Designing a Minibinder for an MmcQ/YjbR Family Protein

The target is an MmcQ/YjbR family DNA-binding protein from Cytophagales, and the sequence used here may be a single domain of it. Its site spans strands, loops and a helical stretch, mixing aromatic and aliphatic side chains with positively charged ones.

Target sequence: MTNNQFAELVLSFEGVIEHAHFDRRAFKVDKKRIFTTLQESSQTANVRLSIEEQKIFCDYGPSIFPIPNKWGDQGWTTLDLAHLEKHLVLEILTSGYQLVFQK

Starting binder, 68 residues: QIQLTPRMREKLRLFPEEGAQALEELERLIAQIRASGGQPTDEEYDQVFLILMFFDMDWDDFEEILNQ

This is the structural model for those sequences.
């Protein structure tokens, strides 16, 4: 999945807006917290997931893994986009998007 | 004012312009958060989050800096 395809997919979710900041693009639902970011230089994304969903998606393979620090312990999950297909990324993003509203 | 961690120094070496901006914004946010009782607003939280991601740091690293 390309950087542009990821960004288009994220922005297709209702109410998502983008902030560019430093070395990455950040995406949030208006009036909510940032739930996903895109680092174009490495073709990686980070998505906040529930701990339960993180475990499920990380089981798919090595291209989905927790950030290796306390962000990962709180559900932040790295996607290696070059090795992921759109339909799986869409499932992961849907999970992260739904979590925004559960708070 | 902020004492730089090894992670911050490495990022500043690799990305000097972005790193200088990130550090300047972090110093400003820390001063703001301290002045308002040590609890970030939702906007400050998002701004801190992006800076921490840039520096490959987590909330514990941020708390150490905040308590310097």
């Amino acid at each position: 999945m390309t950087n542009n395809q990821f960004a288009e997919l994220v922005l297709s979710f209702e109410g998502v807006i983008e902030h560019a900041h430093f070395d990455r693009r950040a995406f949030k639902v208006d009036k909510k917290r940032i739930f996903t970011t895109l680092q174009e230089s490495s073709q990686t994304a980070n998505v906040r997931l529930s701990i339960e969903e993180q475990k499920i998606f990380c089981d798919y393979g090595p291209s989905i893994f927790p950030i290796p620090n306390k962000w990962g312990d709180q559900g932040w999950t790295t996607l290696d986009l070059a090795h992921l297909e759109k339909h799986l990324v869409l499932e992961i993003l849907t999970s992260g998007y739904q979590l925004v509203f559960q708070k | 004012q902020i004492q730089l961690t090894p992670r911050m120094r490495e990022k500043l070496r690799l990305f000097p312009e972005e790193g200088a901006q990130a550090l300047e914004e972090l110093e400003r946010l820390i001063a703001q958060i301290r002045a308002s009782g040590g609890q970030p607003t939702d906007e400050e939280y998002d701004q801190v989050f992006l800076i921490l991601m840039f520096f490959d740091m987590d909330w514990d690293d941020f708390e150490e800096i905040l308590n310097q």

All structures and binding outcomes here are computational estimates, and none has been measured.

The binder initially meets the site mainly through its third helix. There Phe49 lies against the target's Ile34, Thr37, Trp71 and Trp76, while Leu50 rests on the target's His21, Ala26 and Ile34. The binder's second helix reaches the target's His21 and Phe22, and the start of its fourth helix reaches Lys70 and Trp71. Each step makes one or two replacements in the current lead, the best design so far, and is judged against it.

We begin with lysine in place of the binder's Asp46, and predicted binding is far weaker. The aspartate forms a salt bridge with target Lys28 and lies against Arg33 and Ile34. With lysine, no reliable bound arrangement emerges. A likely reason is repulsion, since a positive side chain now faces a positive patch.

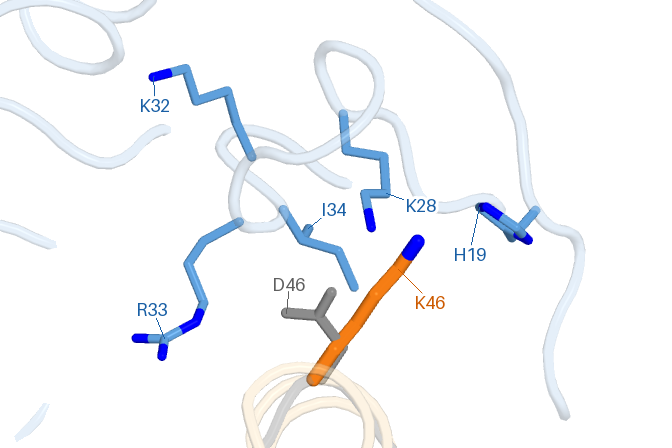
Lysine (orange) in place of Asp46 (gray), with the variant laid onto the earlier pose and target residues, including Lys28, Arg33 and Ile34, in blue. These views use one predicted model apiece and draw its polar contacts as dashes; the text follows the consensus of the predictions, so the two can differ.

Proline in place of Trp59, at the start of the binder's fourth helix, makes predicted binding much stronger. The tryptophan touches target Trp71, whereas proline fits against both Lys70 and Trp71. The binder's neighboring Asp58 leaves Trp71, settles on target Asn69 and hydrogen bonds to the backbone of Lys70. Proline is well tolerated in a helix's first turn, and its compact, rigid ring may help position the preceding loop. This variant becomes the current lead.

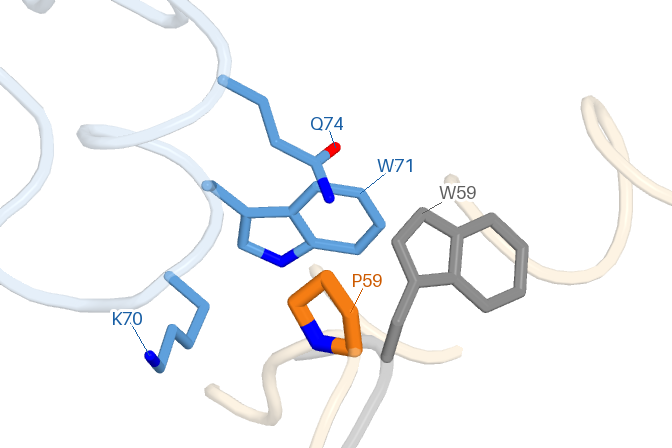
Proline in place of Trp59, with target Lys70, Trp71 and Gln74.

With valine in place of Ile51 in the binder's third helix, predicted binding is weaker. Isoleucine only grazes target His21 and Phe22. Valine does rest on Phe22, but the binder's Gln21 loses its contact with that ring. The shorter side chain may alter how the binder's helices sit together, though the contacts do not settle this. Isoleucine stays.

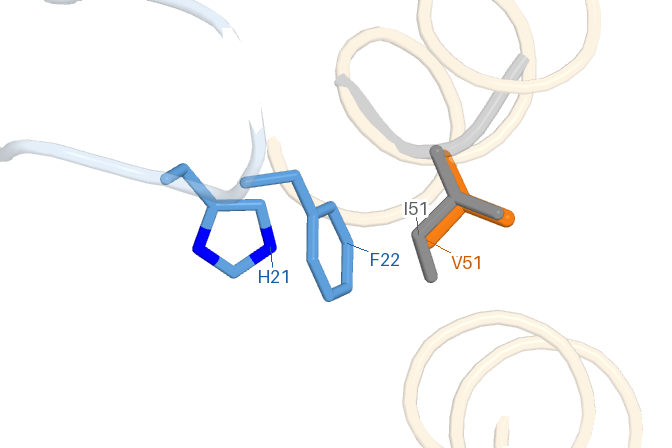
Valine in place of Ile51, with target His21 and Phe22.

The next step puts phenylalanine in place of Met53, also in the third helix, and predicted binding falls sharply. Methionine lies against target Arg24, Ile67 and Trp71. Phenylalanine keeps the backbone hydrogen bond to Arg24, but its ring meets target Asn46, Ile67, Trp71 and Trp76, and the binder's Asp58 loses its bond to the Lys70 backbone. A rigid, bulky ring may crowd this spot, so the replacement is dropped.

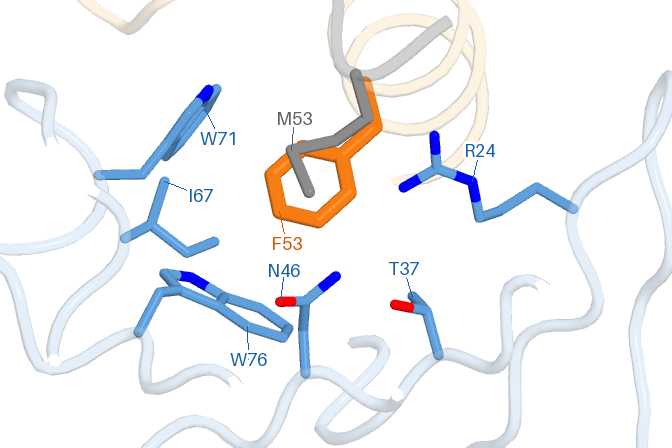
Phenylalanine in place of Met53, with target Arg24, Asn46, Ile67, Trp71 and Trp76.

Glutamate in place of both Tyr45 and Pro59 in the binder gives much weaker predicted binding. Glu45 adds a salt bridge to target Arg33, which tyrosine simply leans on, and Glu59 hydrogen bonds to target Gln74 but gives up proline's contact with Lys70. Elsewhere the binder's Asp42 loses its bridge to Arg33, and Phe49 and Met53 lose target Ile34 and Trp71, respectively. The new polar bonds apparently cannot offset these losses, though neither replacement can be singled out. Both are discarded.

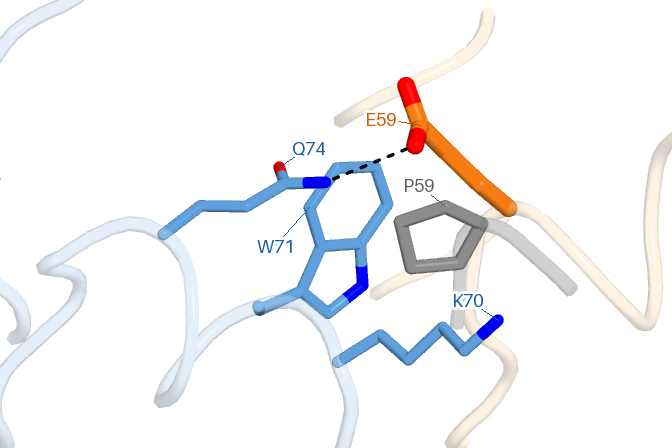
Glutamate in place of Pro59, with target Lys70, Trp71 and Gln74.

Predicted binding is far weaker with isoleucine in place of the binder's Phe49. The phenyl ring spans target Ile34, Trp71 and Trp76, while isoleucine reaches only Trp71. The binder's Asp46 also shifts its salt bridge from target Lys28 to Arg33. Being hydrophobic seems insufficient here, as the pocket probably needs a broad, flat side chain. Phenylalanine remains.

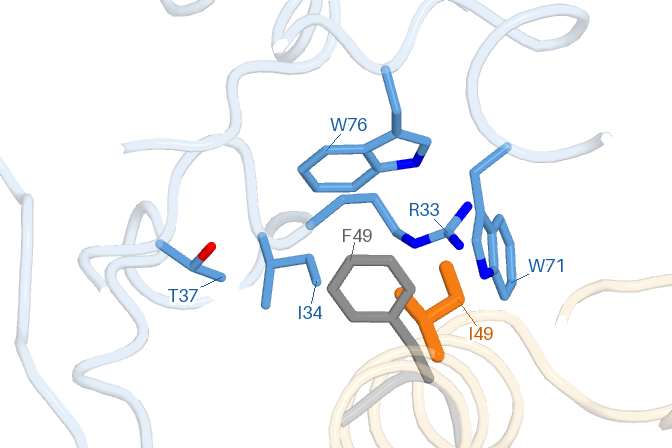
Isoleucine in place of Phe49, with target Ile34, Trp71 and Trp76.

Aspartate in place of the binder's Leu50 weakens predicted binding greatly. Leucine covers target His21, Ala26 and Ile34. Aspartate hydrogen bonds to His21 and touches Phe22, but abandons Ala26 and Ile34. Stripping water from a carboxylate beside a nonpolar surface is costly, which probably outweighs the new bond. The current lead keeps leucine.

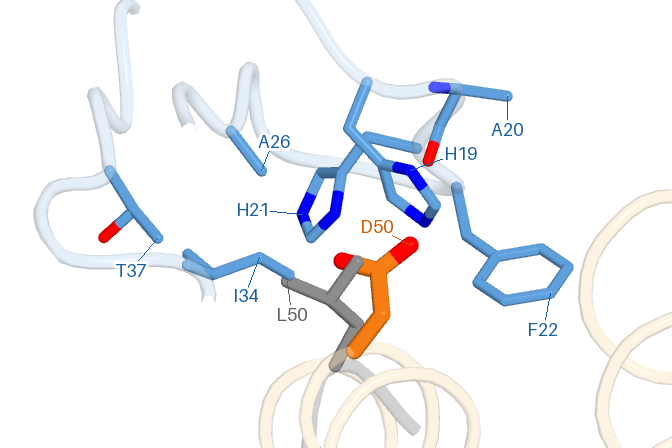
Aspartate in place of Leu50, with target His21, Phe22, Ala26 and Ile34.

Now the binder takes glutamine in place of Glu25 and isoleucine in place of Leu52, and predicted binding is much weaker. Gln25, in the second helix, keeps the contact with target Phe22 and adds a hydrogen bond to His21. Ile52 only brushes target Trp71, which leucine packs against, and the binder's Asp46 loses its bond to the target's Ile34 backbone. Isoleucine branches closer to the backbone and may fit poorly, but the two effects cannot be separated. Neither replacement is kept.

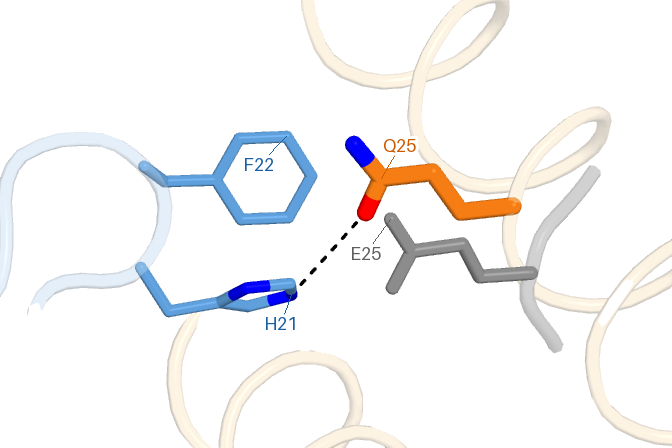
Glutamine in place of Glu25, with target His21 and Phe22.

Serine in place of Met53, with aspartate in place of Met57 in the binder's following loop, makes predicted binding stronger. Ser53 gives up methionine's packing on target Arg24, Ile67 and Trp71, yet both positions keep their backbone hydrogen bonds, 53 to Arg24 and 57 to Trp71. The binder's Tyr45 moves from target Arg33 to Trp71 and hydrogen bonds to Gln74, while its Glu43 takes over the Lys28 salt bridge from Asp46. A smaller residue at 53 may let the helix settle differently, and added negative charge may suit this basic site, but the credit belongs to the pair. Both enter the current lead.

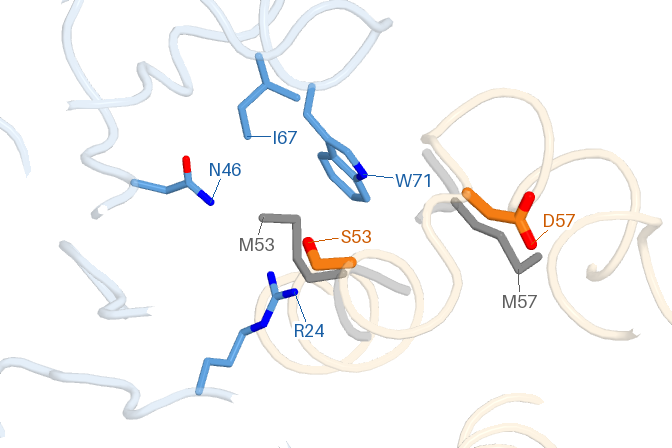
Serine in place of Met53 and aspartate in place of Met57, with target Arg24, Ile67 and Trp71.

Valine in place of the binder's Phe49 brings a large drop in predicted binding. In the current lead the ring contacts target Ile67, Trp71 and Trp76, and valine retains only Trp71. The whole binder shifts, losing the bond from its Tyr45 to target Gln74 and the bridge from its Glu43 to Lys28. Like isoleucine, valine seems too small to fill the pocket, and it is set aside.

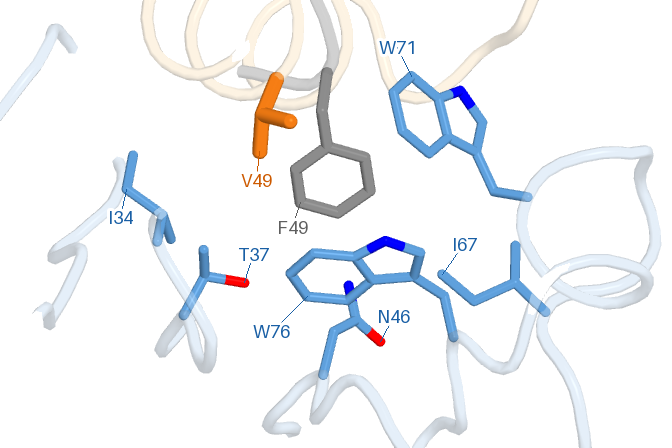
Valine in place of Phe49, with target Ile67, Trp71 and Trp76.

When leucine stands in place of Val48 in the binder's third helix, predicted binding is far weaker. Valine sits against target Trp71, but the larger leucine hardly reaches it, and the binder's Asp58 loses its bond to the target's Lys70 backbone. The extra bulk may disturb local packing, although such modest changes do not fully explain the drop. Valine is retained.

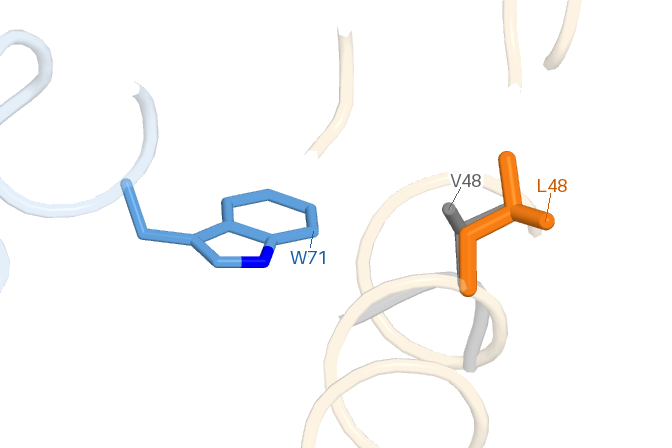
Leucine in place of Val48, with target Trp71.

Glutamine in place of the binder's Tyr45, together with isoleucine in place of Asp58, weakens predicted binding substantially. Gln45 only skims target Arg33 and Trp71, losing tyrosine's packing and its bond to Gln74. Ile58 touches target Asn69 and Trp71, but its side chain cannot hydrogen bond to the Lys70 backbone. The binder's Asp57, Pro59 and Asp60 also lose interactions with this stretch. Either replacement could be responsible, and neither goes forward.

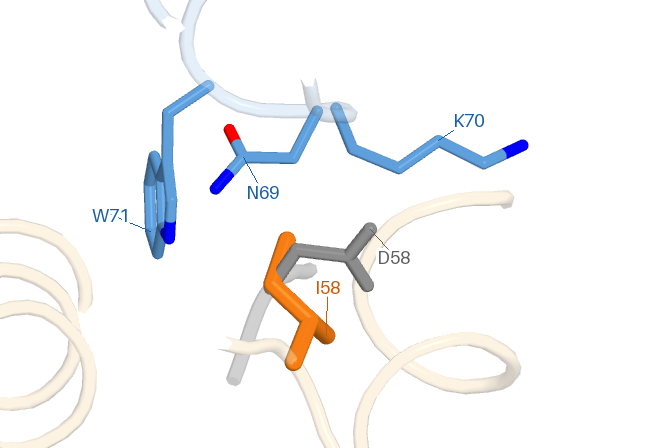
Isoleucine in place of Asp58, with target Asn69, Lys70 and Trp71.

The next step puts methionine in place of the binder's Leu50 and valine in place of Phe54, and predicted binding is much weaker. Leu50 covers target His21, Ala26 and Ile34, and Phe54 meets target Phe22. The variant has no dependable docked structure. Both newcomers are nonpolar, so shape and reach may be the issue, but their shares are unknown. The current lead stands.

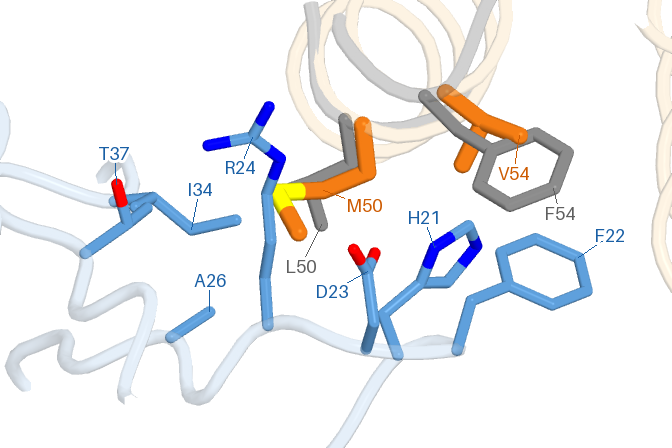
Methionine in place of Leu50 and valine in place of Phe54, with target His21, Phe22, Ala26 and Ile34.

Predicted binding drops steeply with phenylalanine in place of the binder's Glu18 and arginine in place of Glu43. Glu18, in the second helix, touches target Phe22, and Glu43 pairs with Lys28. Neither new residue holds a lasting contact, and the binder's Tyr45 leaves target Trp71 and Gln74. Reversing a charge beside Lys28 is a plausible cause, though this step does not isolate it. Both glutamates stay.

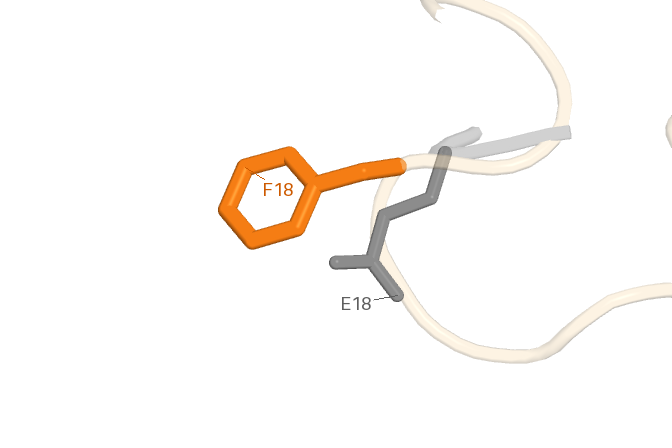
Phenylalanine in place of Glu18, with the old binder laid onto the new pose and no target residue near enough to draw.

Phenylalanine in place of Glu18, this time with leucine in place of the binder's Ala22, makes predicted binding far weaker. Both positions still touch target Phe22, but the binder's Gln21 and Glu25 lose that ring, and Glu25 loses its hydrogen bond to target His21. The larger side chains may together hold the second helix away from the surface. The pair is dropped.

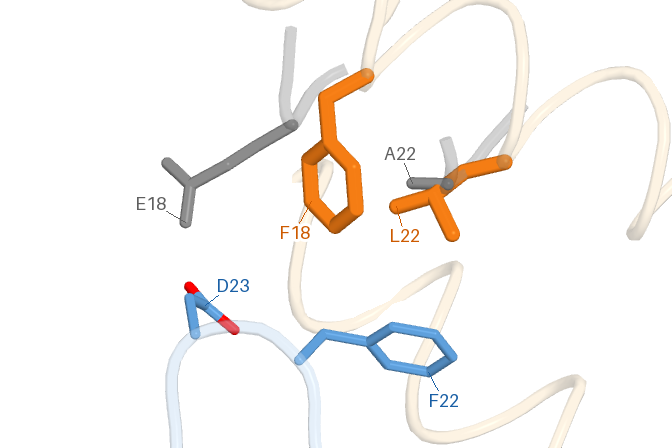
Leucine in place of Ala22 and phenylalanine in place of Glu18, with target Phe22 and Asp23.

With threonine in place of the binder's Ile51 and glycine in place of Pro59, predicted binding is much weaker. Position 51 grazes target His21 either way. Glycine makes only faint contact with target Lys70 and Trp71, where proline fits closely, and the binder's Leu52, Asp57 and Asp58 lose interactions with those residues. Glycine's flexibility may loosen the loop, but threonine could also contribute, since valine there weakens predicted binding on its own. Neither is adopted.

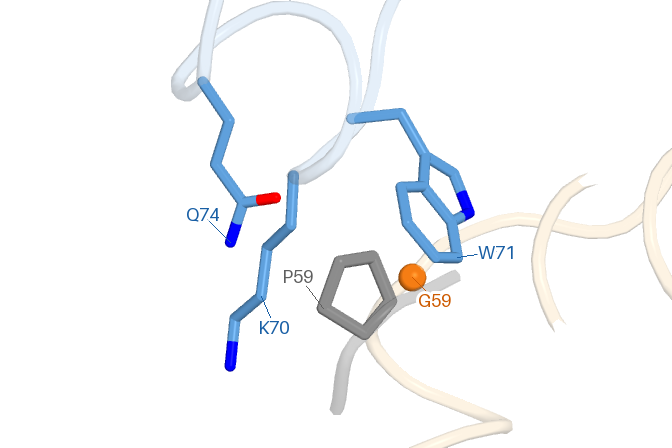
Glycine in place of Pro59, with target Lys70, Trp71 and Gln74.

Lysine in place of the binder's Asp46, now tried in the current lead, again leaves predicted binding far weaker. Here the aspartate bridges to target Arg33 and hydrogen bonds to the Ile34 backbone. Lysine yields no trustworthy complex, which again suggests charge repulsion. Aspartate stays.

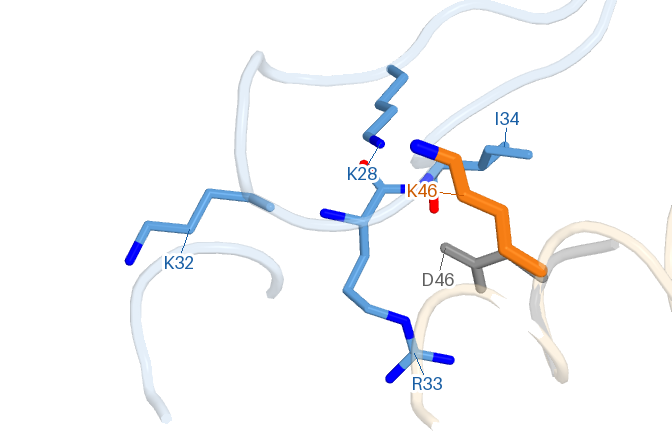
Lysine in place of Asp46, with the variant laid onto the earlier pose beside target Lys28, Arg33 and Ile34.

Lysine in place of the binder's Phe49, combined with valine in place of Phe54, greatly weakens predicted binding. Phe49 sits among target Ile67, Trp71 and Trp76, and Phe54 against Phe22. Without these rings, the binder cannot be placed with confidence. A charge in a nonpolar pocket is probably costly, though valine may share the blame. Both are rejected.

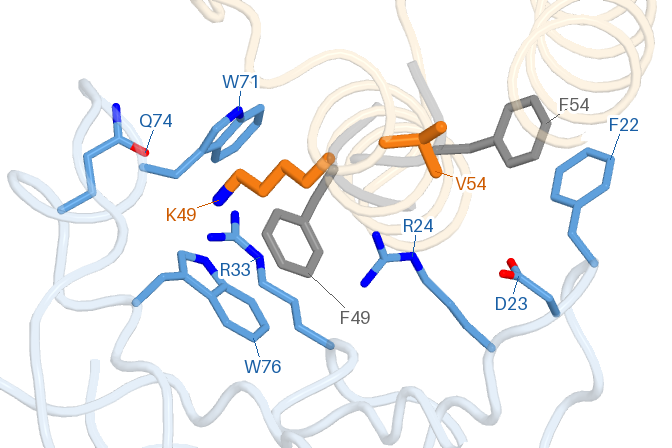
Lysine in place of Phe49 and valine in place of Phe54, with target Phe22, Trp71 and Trp76.

Phenylalanine in place of the binder's Gln21 and asparagine in place of Asp46 give far weaker predicted binding. Gln21 lies on target Phe22 and Asp46 engages Arg33 and Ile34, but the variant finds no convincing placement. Asparagine resembles aspartate in shape while lacking the charge for a salt bridge, and phenylalanine may crowd the second helix. Either could matter, and the current lead is unchanged.

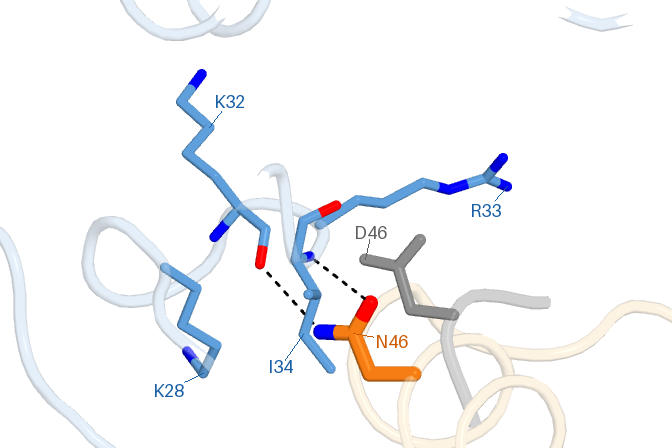
Asparagine in place of Asp46, with target Lys28, Arg33 and Ile34.

The best design overall carries proline in place of Trp59, serine in place of Met53 and aspartate in place of Met57. Its interface is modelled with confidence, and its predicted binding is far stronger than the starting binder's.

Final sequence: QIQLTPRMREKLRLFPEEGAQALEELERLIAQIRASGGQPTDEEYDQVFLILSFFDDDPDDFEEILNQ

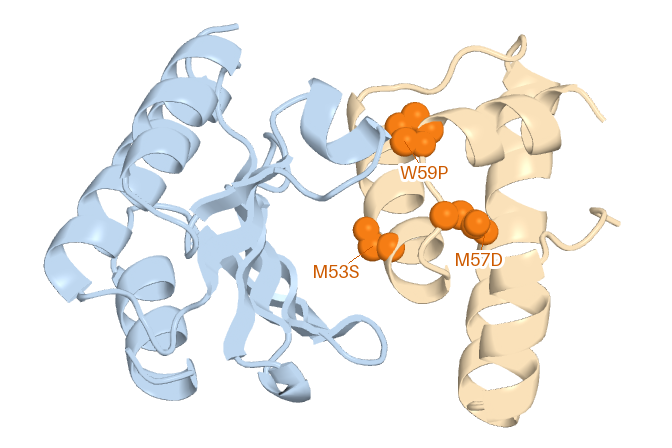
The whole final complex, with the target pale blue, the binder pale orange and side chains that differ from the start as orange spheres.

For this target, the predictions favor a closely fitted nonpolar center on the binder's third helix. They call for an aromatic ring at binder position 49 against target Ile67, Trp71 and Trp76, leucine at 50 over target His21, Ala26 and Ile34, and valine at 48 beside Trp71. Isoleucine is preferred at 51. The binder's Tyr45, Leu52 and Phe54 also look worth keeping, though they were changed only in pairs.

Around that center, the predictions favor acidic residues facing the target's Lys28, Arg33 and Lys70, with the clearest evidence for the binder's Asp46. They favor proline at binder position 59, with Asp58 bonding to the target's Lys70 backbone, and the pairing of Ser53 with Asp57. What they suggest avoiding in the binder is positive charge at 46, smaller aliphatic side chains at 49, a carboxylate at 50, extra bulk at 48 or 53 and, more tentatively, large hydrophobic residues where the second helix meets the target's Phe22.